Target, a cupin 2 conserved barrel domain-containing protein from Pseudomonadota: MNLRHAMMGIVLLGGNASAAGTSEQPPKDVMEIVREGEINWAASRFGAHLPIAILAGDPSKPGPYVMRVKFAPGHMSKPHFHRETRYVLVLKGTWWAGWGPSGDHDATVPVPAGSFAIHHADKIHYDGAKDEEVELLIMGTGPSGITDVDPSGTPLKK
Starting binder, an 80-residue minibinder: SRKMVRAILQAVGGQLYSRPEPSDEQIFRQVLRNLKNRGFTVSGEDEALIRELIRLYRENPEEFEALLDAYQDPGDFPWL

Folding the sequences together gives this model.
Amino acid sequence: MNLRHAMMGIVLLGGNASAAGTSEQPPKDVMEIVREGEINWAASRFGAHLPIAILAGDPSKPGPYVMRVKFAPGHMSKPHFHRETRYVLVLKGTWWAGWGPSGDHDATVPVPAGSFAIHHADKIHYDGAKDEEVELLIMGTGPSGITDVDPSGTPLKK
Amino acid sequence: SRKMVRAILQAVGGQLYSRPEPSDEQIFRQVLRNLKNRGFTVSGEDEALIRELIRLYRENPEEFEALLDAYQDPGDFPWL
């Protein structure tokens, strides 16, 4: 099943605030607002403990994208890399950032809310939450691609 | 369909850490919106399945997670 269409659909939600009786929505060619109740969360490929929501753009296509990611306490992504550089703002909690193919949760460093980070293109990383929930805002320029790696750093086949 | 069941599981699963904690009806409405925006046509049987899976999450979250995992596709979310 191809979930890229589902995430593209989430991006399309952000524009429908002009319903009758709410004359206070700005023109979409001036600004686009995605309110908290409009954010369309879905379980990621890592499961329901790592949900994602696209706020702008489409990571599968050329052009900028913006998304939010949550990590439930105790959950981290597996070692992987992206073809594009990603910019990360920690919105909530203490984000634990790791590098290299080991996936060793004890080798991560703490990055508190308010912090900004860059995940450089093609560099193996893993990250997530330990004692508390973590939320991130992630920005990048598509088309994005992810490659999981095994403990030796060898790309896994999709 | 398997594709629809997977989409429902993913949408319900995405609500687990929403705050403030949503009611079952709030989850249902969010899932419906997610599916419609993804281009799915939602039947009455699909709506019943959504409600059943919300109940499963509430009653046995471990079983819900196992079902979600069983329906995941390795090619899902190629950009995350």
């Amino acid at each position: 099943m191809n979930l890229r269409h589902a995430m593209m659909g989430i991006v399309l939600l952000g524009g429908n605030a002009s319903a009758a009786g709410t004359s206070e929505q700005p023109p979409k060619d001036v600004m686009e607002i995605v309110r908290e109740g409009e954010i369309n969360w879905a379980a990621s490929r890592f499961g329901a403990h790592l949900p994602i929501a696209i706020l702008a753009g489409d990571p599968s296509k050329p052009g900028p994208y913006v998304m939010r990611v949550k990590f439930a306490p105790g959950h981290m992504s597996k070692p992987h890399f992206h073809r594009e550089t990603r910019y990360v703002l920690v919105l909530k909690g203490t984000w634990w950032a790791g590098w290299g193919p080991s996936g060793d949760h004890d080798a991560t460093v703490p990055v508190p809310a308010g912090s900004f980070a860059i995940h450089h293109a093609d560099k193996i990383h893993y990250d997530g939450a330990k004692d508390e929930e973590v939320e991130l805002l992630i920005m990048g320029t598509g088309p994005s691609g992810i490659t999981d790696v095994d403990p030796s750093g060898t790309p896994l086949k999709k | 369909s398997r594709k629809m069941v997977r989409a429902i599981l993913q949408a319900v699963g995405g609500q687990l850490y929403s705050r403030p904690e949503p009611s079952d009806e709030q989850i249902f409405r969010q899932v419906l919106r997610n599916l419609k925006n993804r281009g799915f046509t939602v039947s009455g049987e699909d709506e019943a399945l959504i409600r059943e899976l919300i109940r499963l999450y509430r009653e046995n979250p471990e079983e819900f997670e196992a079902l979600l995992d069983a329906y995941q596709d390795p090619g899902d979310f190629p950009w995350l």

Where does the binder sit? It covers a target loop running from about G37 to L50, then the neighboring strands, where P51, I52, I54, M67, V69 and F71 offer a mostly greasy surface. Polar and charged target residues, among them N40, R45, H49, R86 and E133, lie around it. The binder brings helix 1, parts of helices 2 and 4, and its C-terminal tail. All of this is modelled, not measured: both the structures and the effects of the swaps are judged in silico, by how favorably a model rates the interface.

What happens when G14W on helix 1 is paired with W79Q in the tail? G14 only grazes the target's W41, A42, A43 and P51, while W79 packs on I52, I54, P59, S60, M67 and S144, and its backbone hydrogen-bonds to R86. The predicted effect is strongly negative, so the starting design remains the running best. The model finds no reliable placement, leaving no new contacts to read. Bulk at 14 and a polar side chain at 79 both look ill-suited, but the pair cannot separate them.

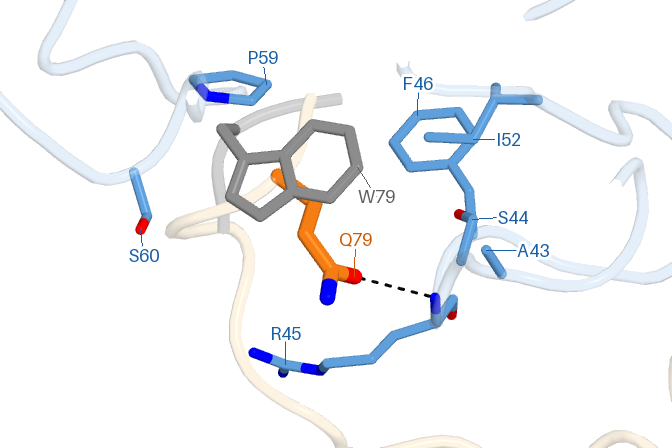
W79Q in close-up, with the old side chain gray, the new one orange, and target residues including I52, P59 and S60 blue. Dashes in these pictures mark polar contacts in a single prediction; some don't hold up in repeat predictions, and the text doesn't count them.

Can the interface take Q15R and Y17F on helix 1, N34F on helix 2 and E65I on helix 4 together? Q15 grazes the target's W41, and N34 grazes N40 and W41. Y17 packs on A48, H49 and A72 and hydrogen-bonds to H49, as does E65. The predicted effect is neutral, and the running best stands. R15 hydrogen-bonds to the backbone of I39 and packs on N40 and W41; F34 packs on N40 and A42. F17 keeps H49 and A72, but I65 only grazes H49. New packing may offset the lost polar contacts.

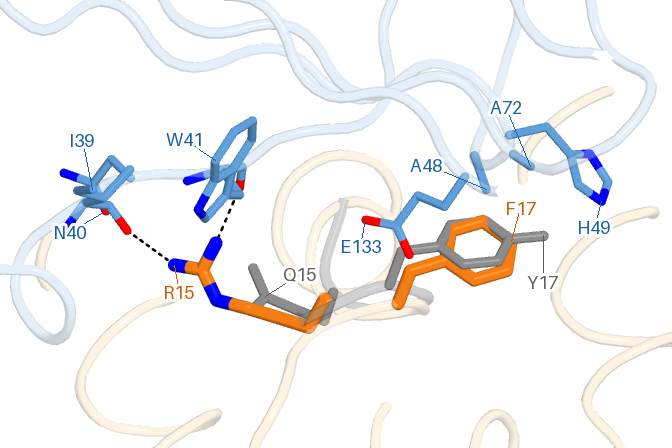
Y17F and Q15R in close-up, with target residues including I39, W41, H49 and A72.

Does G14W fare differently beside R38Y on helix 2? G14 lightly touches the target's W41, A42, A43 and P51, and R38 makes no steady contact. Again the predicted effect is strongly negative, and the running best is unchanged. No trustworthy pose emerges. The large ring at 14 is the likelier problem, since this swap is shared with the earlier strongly negative design, though R38Y is not cleared.

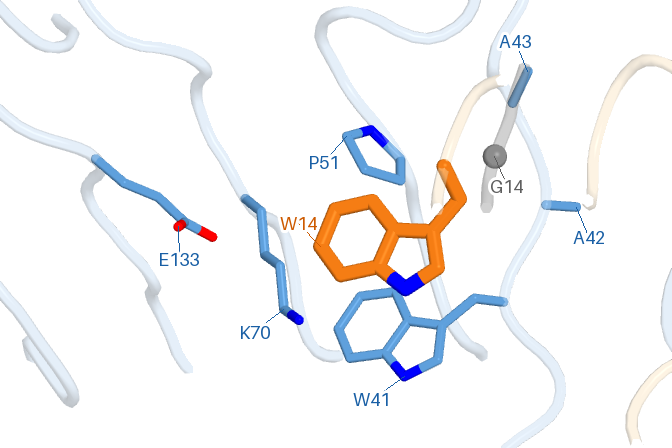
G14W in close-up, with target residues including W41, A42, A43 and P51.

What if helix 1 takes Q10D and L16M? Q10 pairs backbone to backbone with the target's A43, and L16 grazes A48. The predicted effect is neutral, so neither swap is kept. D10 retains the A43 bond and M16 packs on A48, while the pose shifts and Y17 loses its hydrogen bond to H49. Because the bond at 10 runs through the backbone, the side chain there probably has some freedom.

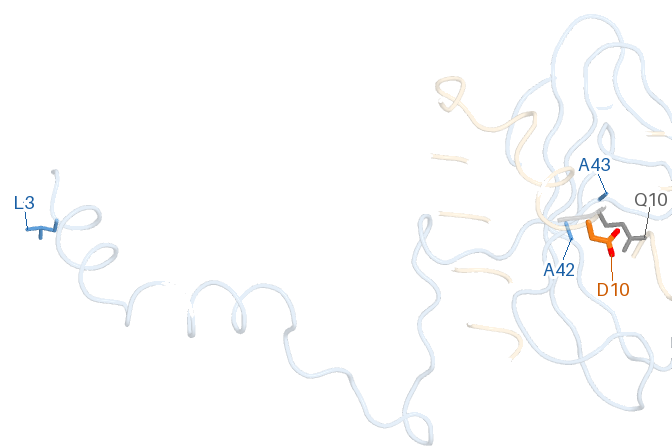
Q10D in close-up, with target residues L3, A42 and A43.

Do R2I and R6Y, near the start of helix 1, matter? Neither arginine has a steady contact with the target. The design comes out neutral in predicted effect, and the running best stays. I2 and Y6 make no steady contact either. Elsewhere, E65 packs on the target's A48, and Q72 packs on R45 and moves its hydrogen bond from the backbone of S44 to that of R45. Positions this far from the contacts likely have little direct say.

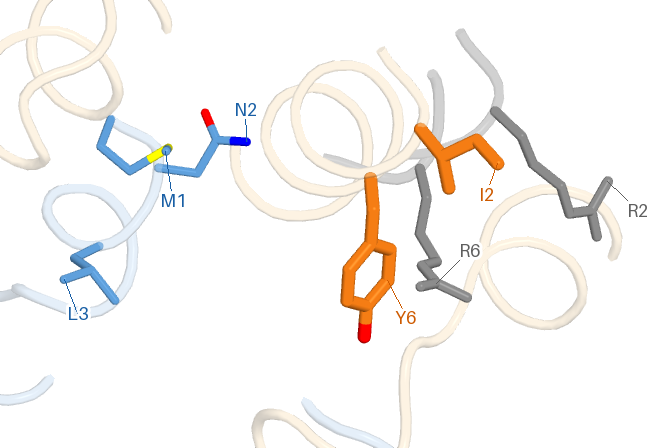
R6Y and R2I in close-up, with target residues M1, N2 and L3.

How does Q10H combine with E65D? Q10 holds the target's A43 through its backbone, and E65, on helix 4, hydrogen-bonds to H49. Here the predicted effect is negative, and both swaps are dropped. The pose is too uncertain to show what H10 or D65 touches. The contacts do not explain the result: Q10D is neutral, and so is the design in which E65I gives up the H49 bond.

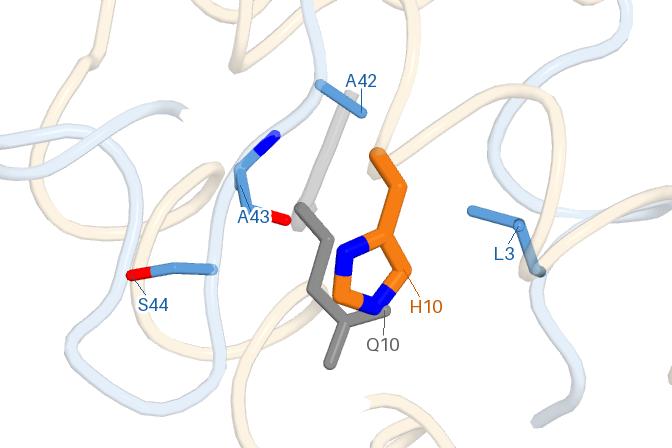
Q10H in close-up, with target residues including A42, A43 and S44.

Can Y17F sit alongside N34T? Y17 packs on the target's A48, H49 and A72 and hydrogen-bonds to H49; N34 grazes N40 and W41. The predicted effect is neutral, leaving the running best as it was. F17 loses the H49 hydrogen bond but packs on H49, P51, A72 and E133. T34 packs on N40 and hydrogen-bonds to it, and L80 adds packing on V69. Keeping an aromatic ring at 17 may preserve much of the contact.

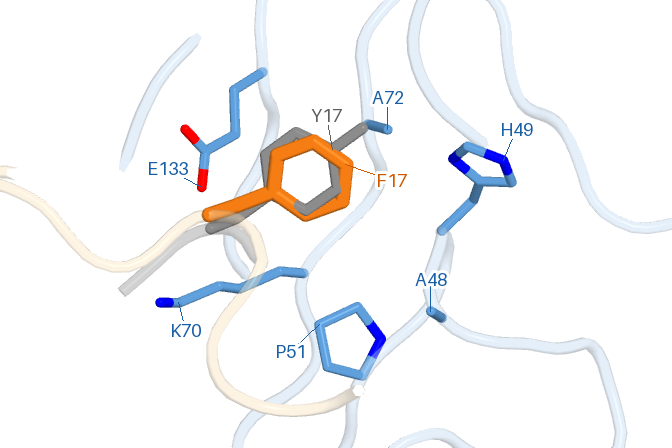
Y17F in close-up, with target residues including H49, P51, A72 and E133.

What do E65A and F77Y do as a pair? E65 hydrogen-bonds to the target's H49, and F77, in the tail, packs on S44, R45 and I52. A negative predicted effect follows, and the running best holds. With no dependable pose, the new contacts are unknown. E65A removes a charged, hydrogen-bonding group and F77Y adds a polar one to a greasy ring, but this design cannot say which counts.

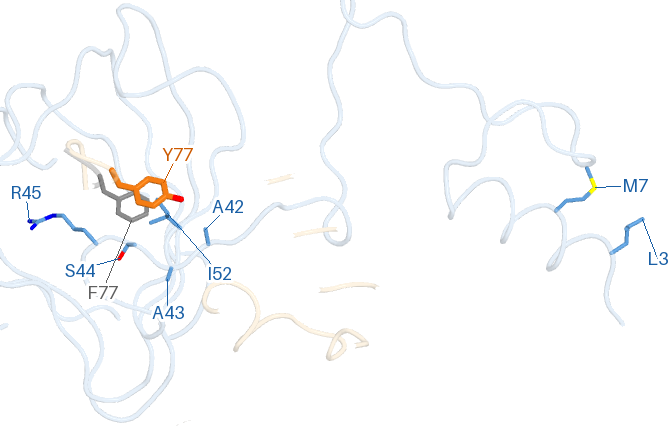
F77Y in close-up, with target residues including S44, R45 and I52.

And if F77Y comes with Q10E instead? F77 touches the target's S44, R45 and I52, and Q10 bonds through its backbone to A43. This time the predicted effect is neutral, and the running best is kept. E10 retains the A43 bond, Y77 packs only on R45, and R33 gains a hydrogen bond to N40. The added hydroxyl at 77 seems tolerable here, which shifts some suspicion for the previous result onto E65A.

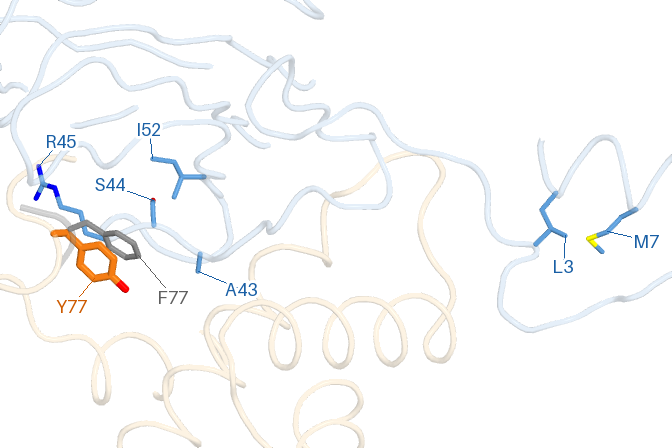
F77Y in close-up, with target residues including A43, S44, R45 and I52.

What does L68A on helix 4 do, together with D73E in the loop after it? L68 packs on the target's A43, G47 and A48, whereas D73 has no steady contact. The predicted effect is strongly negative, and the running best does not change. No reliable pose is available. Alanine is smaller than leucine, so lost greasy packing is a plausible cause, although D73E came along too.

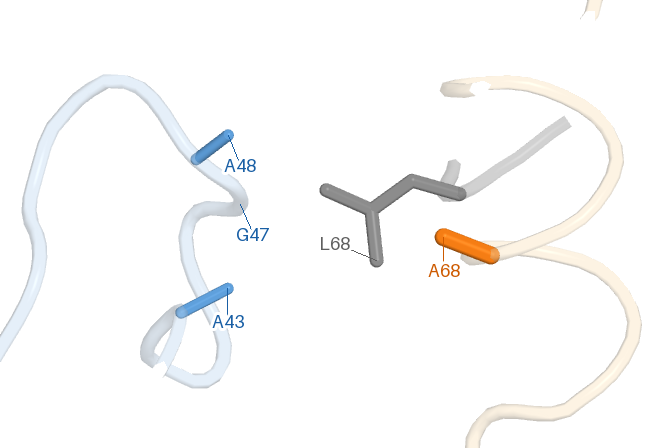
L68A in close-up, with target residues A43, G47 and A48.

Could residues outside the contact surface matter, as in E52R on helix 3 and G75D in the tail? Neither E52 nor G75 steadily touches the target. The predicted effect is positive, and both swaps carry forward into a new running best. R52 still makes no contact, but D75 forms a salt bridge with the target's K158. L80 gains packing on S44 and V69, while W79 loses S144. The opposite charges of D75 and K158 offer a likely reason, though E52R's share is unknown.

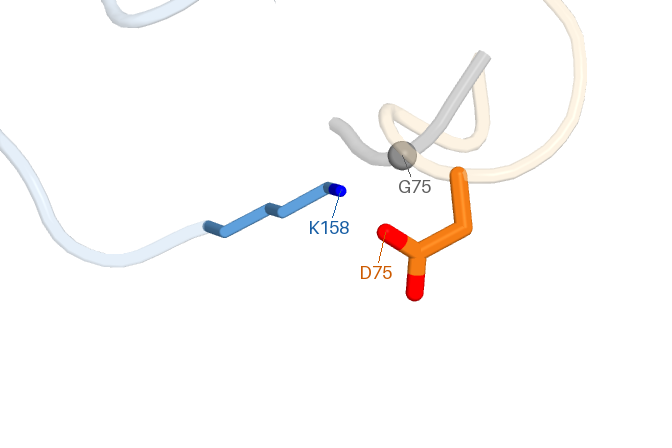
G75D in close-up, with target residue K158.

What follows from M4R on helix 1, P22L in a loop, and Q72N and P78N near the tail? M4 and P22 have no steady contact; Q72 hydrogen-bonds to the backbone of the target's S44, and P78 grazes I146. Once more the predicted effect is positive, and all four swaps join the running best. R4 and L22 still touch nothing steadily, N72 grazes R45, and N78 grazes S44, R45 and I52. The pose shifts: Y17 now packs on P51 and hydrogen-bonds to E133, while Q15 and N34 lose hydrogen bonds to the backbone of W41. The new side chains' own contacts do not explain the gain.

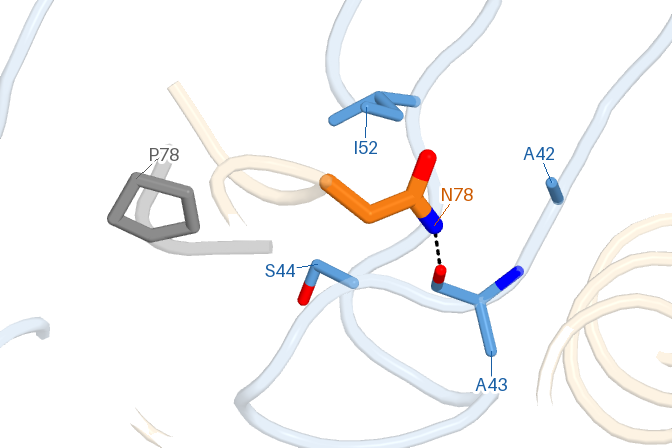
P78N in close-up, with the old binder laid onto the new pose and target residues A42, A43, S44 and I52.

Is Y17M a fair exchange when D75N comes with it? In the running best, Y17 packs on the target's A48, H49, P51 and A72 and hydrogen-bonds to E133; D75 now only grazes K158. The predicted effect is negative, so both swaps are left out. M17 keeps all four packing contacts but not the hydrogen bond, and N75 still grazes K158. Losing that polar contact may hurt, as may losing the negative charge near a lysine.

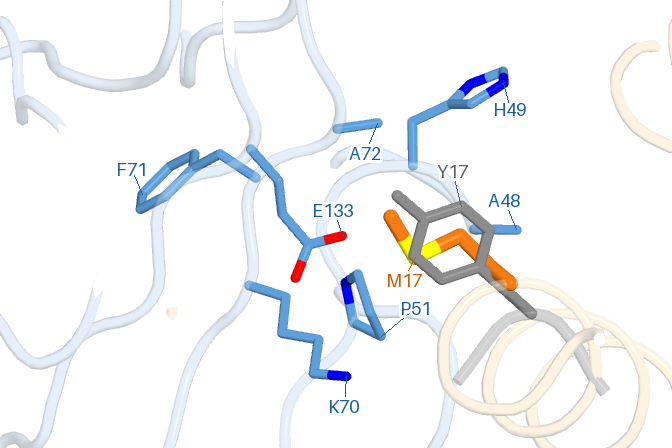
Y17M in close-up, with target residues including A48, H49, P51 and E133.

What about G14Y with Q30S on helix 2? G14 grazes the target's W41, A42, A43, A48 and P51, and Q30's side chain hydrogen-bonds to the backbone of G37. The predicted effect is strongly negative; the running best remains. No credible pose forms. Another big aromatic side chain at 14 probably crowds the target, though the shorter S30 could also contribute.

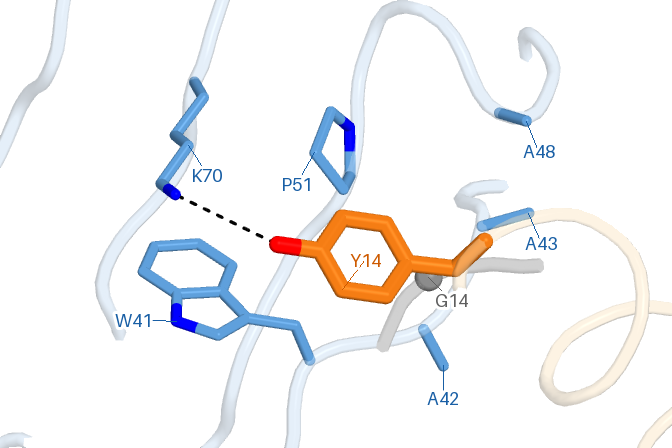
G14Y in close-up, with target residues including W41, A42, A43 and P51.

What do R19Y, in the loop after helix 1, and W79F, in the tail, bring? R19 grazes the target's E36 and G37, and W79 currently packs on I52. The predicted effect is positive, and both swaps enter the running best. Y19 packs on G37, I39 and W41 and hydrogen-bonds to W41 and to the backbone of I39. F79 packs on P59, S60 and M67, and its backbone hydrogen-bonds to R86. Q15 and N34 regain their bonds to the backbone of W41. Tyrosine's mix of ring and hydroxyl plausibly suits this loop, but W79F shares the credit.

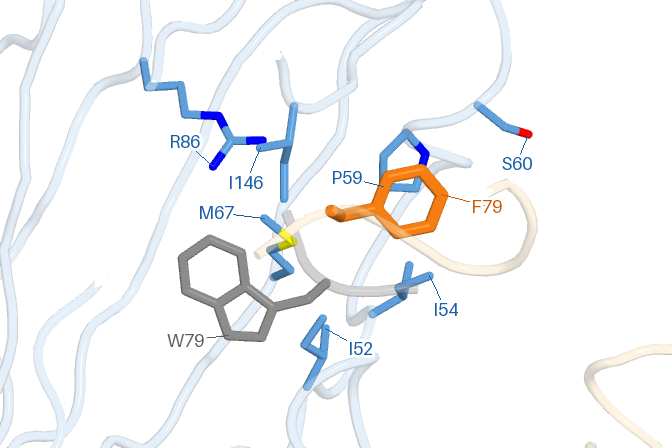
W79F in close-up, with target residues including P59, S60, M67 and R86.

Does Y19 need its hydroxyl, and L80 its full length, when Y19F and L80V are made together? Y19 has the contacts just described, and L80 packs on the target's S44, F46, L50, I52, V69 and F71. The predicted effect is negative, and the running best is retained. F19 packs only on W41, and V80 only on F46 and V69. Q15 and Q30 also lose hydrogen bonds to the backbones of I39 and G37. Both a lost polar group and a smaller greasy side chain fit the result.

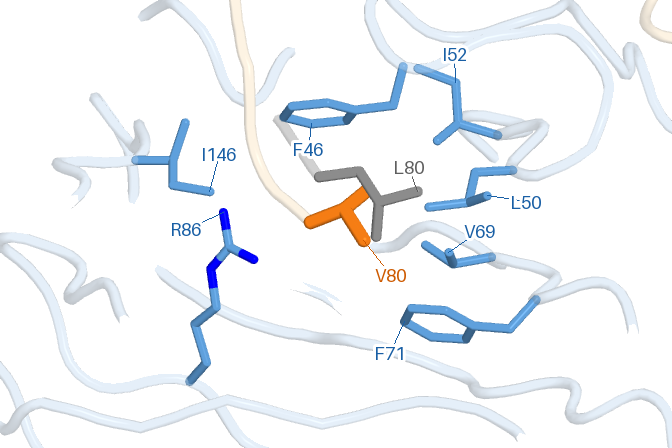
L80V in close-up, with target residues including F46, I52, V69 and F71.

Would L80I do, with S18F on helix 1? L80 packs on the same six target residues, and S18 packs on W41. The predicted effect is strongly negative, so neither is adopted. The model gives no firm pose. F18 is far larger than serine and may crowd the site, while isoleucine changes the shape of the side chain at 80; the two remain entangled.

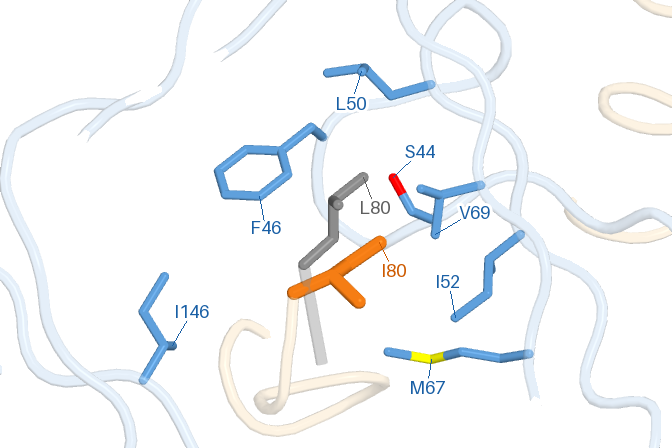
L80I in close-up, with target residues including F46, L50, I52 and V69.

How do Y17F, Y19W, R33K on helix 2 and N78Y in the tail work together? Y17 packs on the target's A48, H49 and P51 and hydrogen-bonds to E133; Y19 contacts G37, I39 and W41; R33 grazes E38 and N40; N78 packs on and hydrogen-bonds to R45. The predicted effect is strongly negative, and the running best survives. F17 keeps its packing without the E133 bond, W19 packs on E36 and W41, K33 has no steady contact, and Y78 moves to I54. Several polar contacts vanish at once, which may explain the drop, but no single swap can be blamed.

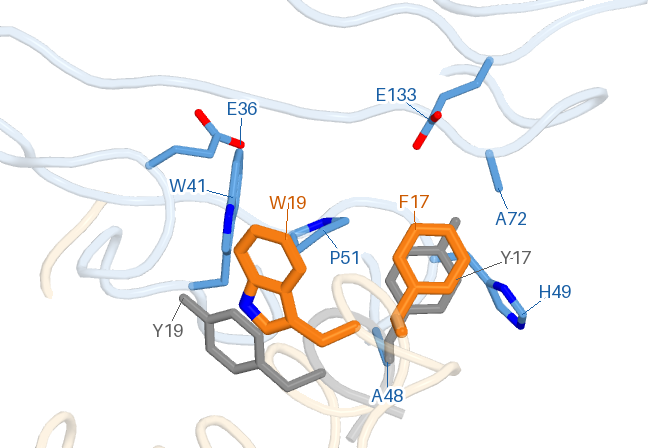
Y17F and Y19W in close-up, with target residues including E36, W41, H49 and E133.

What if Y17H and S18W sit side by side on helix 1? Y17 packs on the target's A48, H49 and P51 and bonds to E133, and S18 packs on W41. The predicted effect is strongly negative, and the running best is unchanged. No pose can be trusted. H17 has a smaller ring than tyrosine and W18 is much bulkier than serine, so poor fit is a reasonable guess for either.

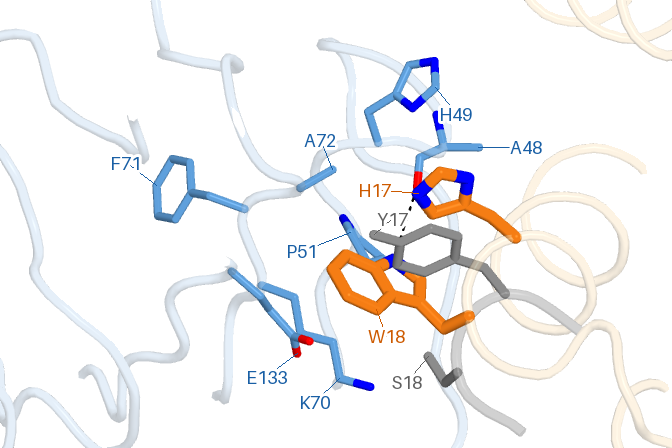
S18W and Y17H in close-up, with target residues including A48, H49, P51 and E133.

Which design is best overall? It is the one completed by R19Y and W79F, carrying M4R, R19Y, P22L, E52R, Q72N, G75D, P78N and W79F. Its predicted effect relative to the start is strongly positive, and its interface is modelled with confidence.
Final binder: SRKRVRAILQAVGGQLYSYPELSDEQIFRQVLRNLKNRGFTVSGEDEALIRRLIRLYRENPEEFEALLDAYNDPDDFNFL

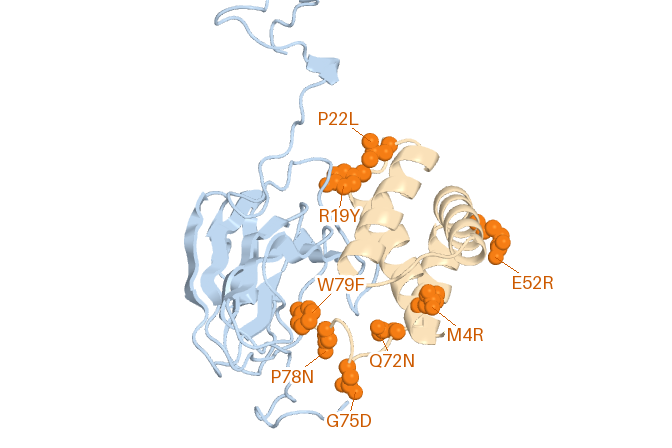
The whole final complex, with the target pale blue, the binder pale orange, and the side chains that differ from the start shown as orange spheres.

What, then, does this target want from a binder? The predictions favor greasy side chains over its greasy patches: leucine at 68 against A43, G47 and A48, leucine at 80 against F46, L50, I52, V69 and F71, and an aromatic residue at 79 near P59 and M67. Every smaller or reshaped substitute at 68 and 80 fares worse, though always with a companion swap.

Along the G37 to W41 loop, they favor side chains that both pack and hydrogen-bond. Y19 does this, with Q15, Q30 and N34 adding polar contacts. At 17, an aromatic ring that can also hydrogen-bond looks safest; phenylalanine is neutral in two early designs, but appears in a strongly negative one later. Near R45, the polar N72 and N78 fit the best design, and a negative charge at 75 may help near K158.

What should be avoided? Chiefly bulk where helix 1 runs close to the target: tryptophan or tyrosine at 14, and phenylalanine or tryptophan at 18, appear only in strongly negative designs. Position 10 accepts aspartate or glutamate, perhaps because its bond to A43 is through the backbone. Position 65 remains unsettled, since isoleucine is neutral while aspartate and alanine appear in negative designs.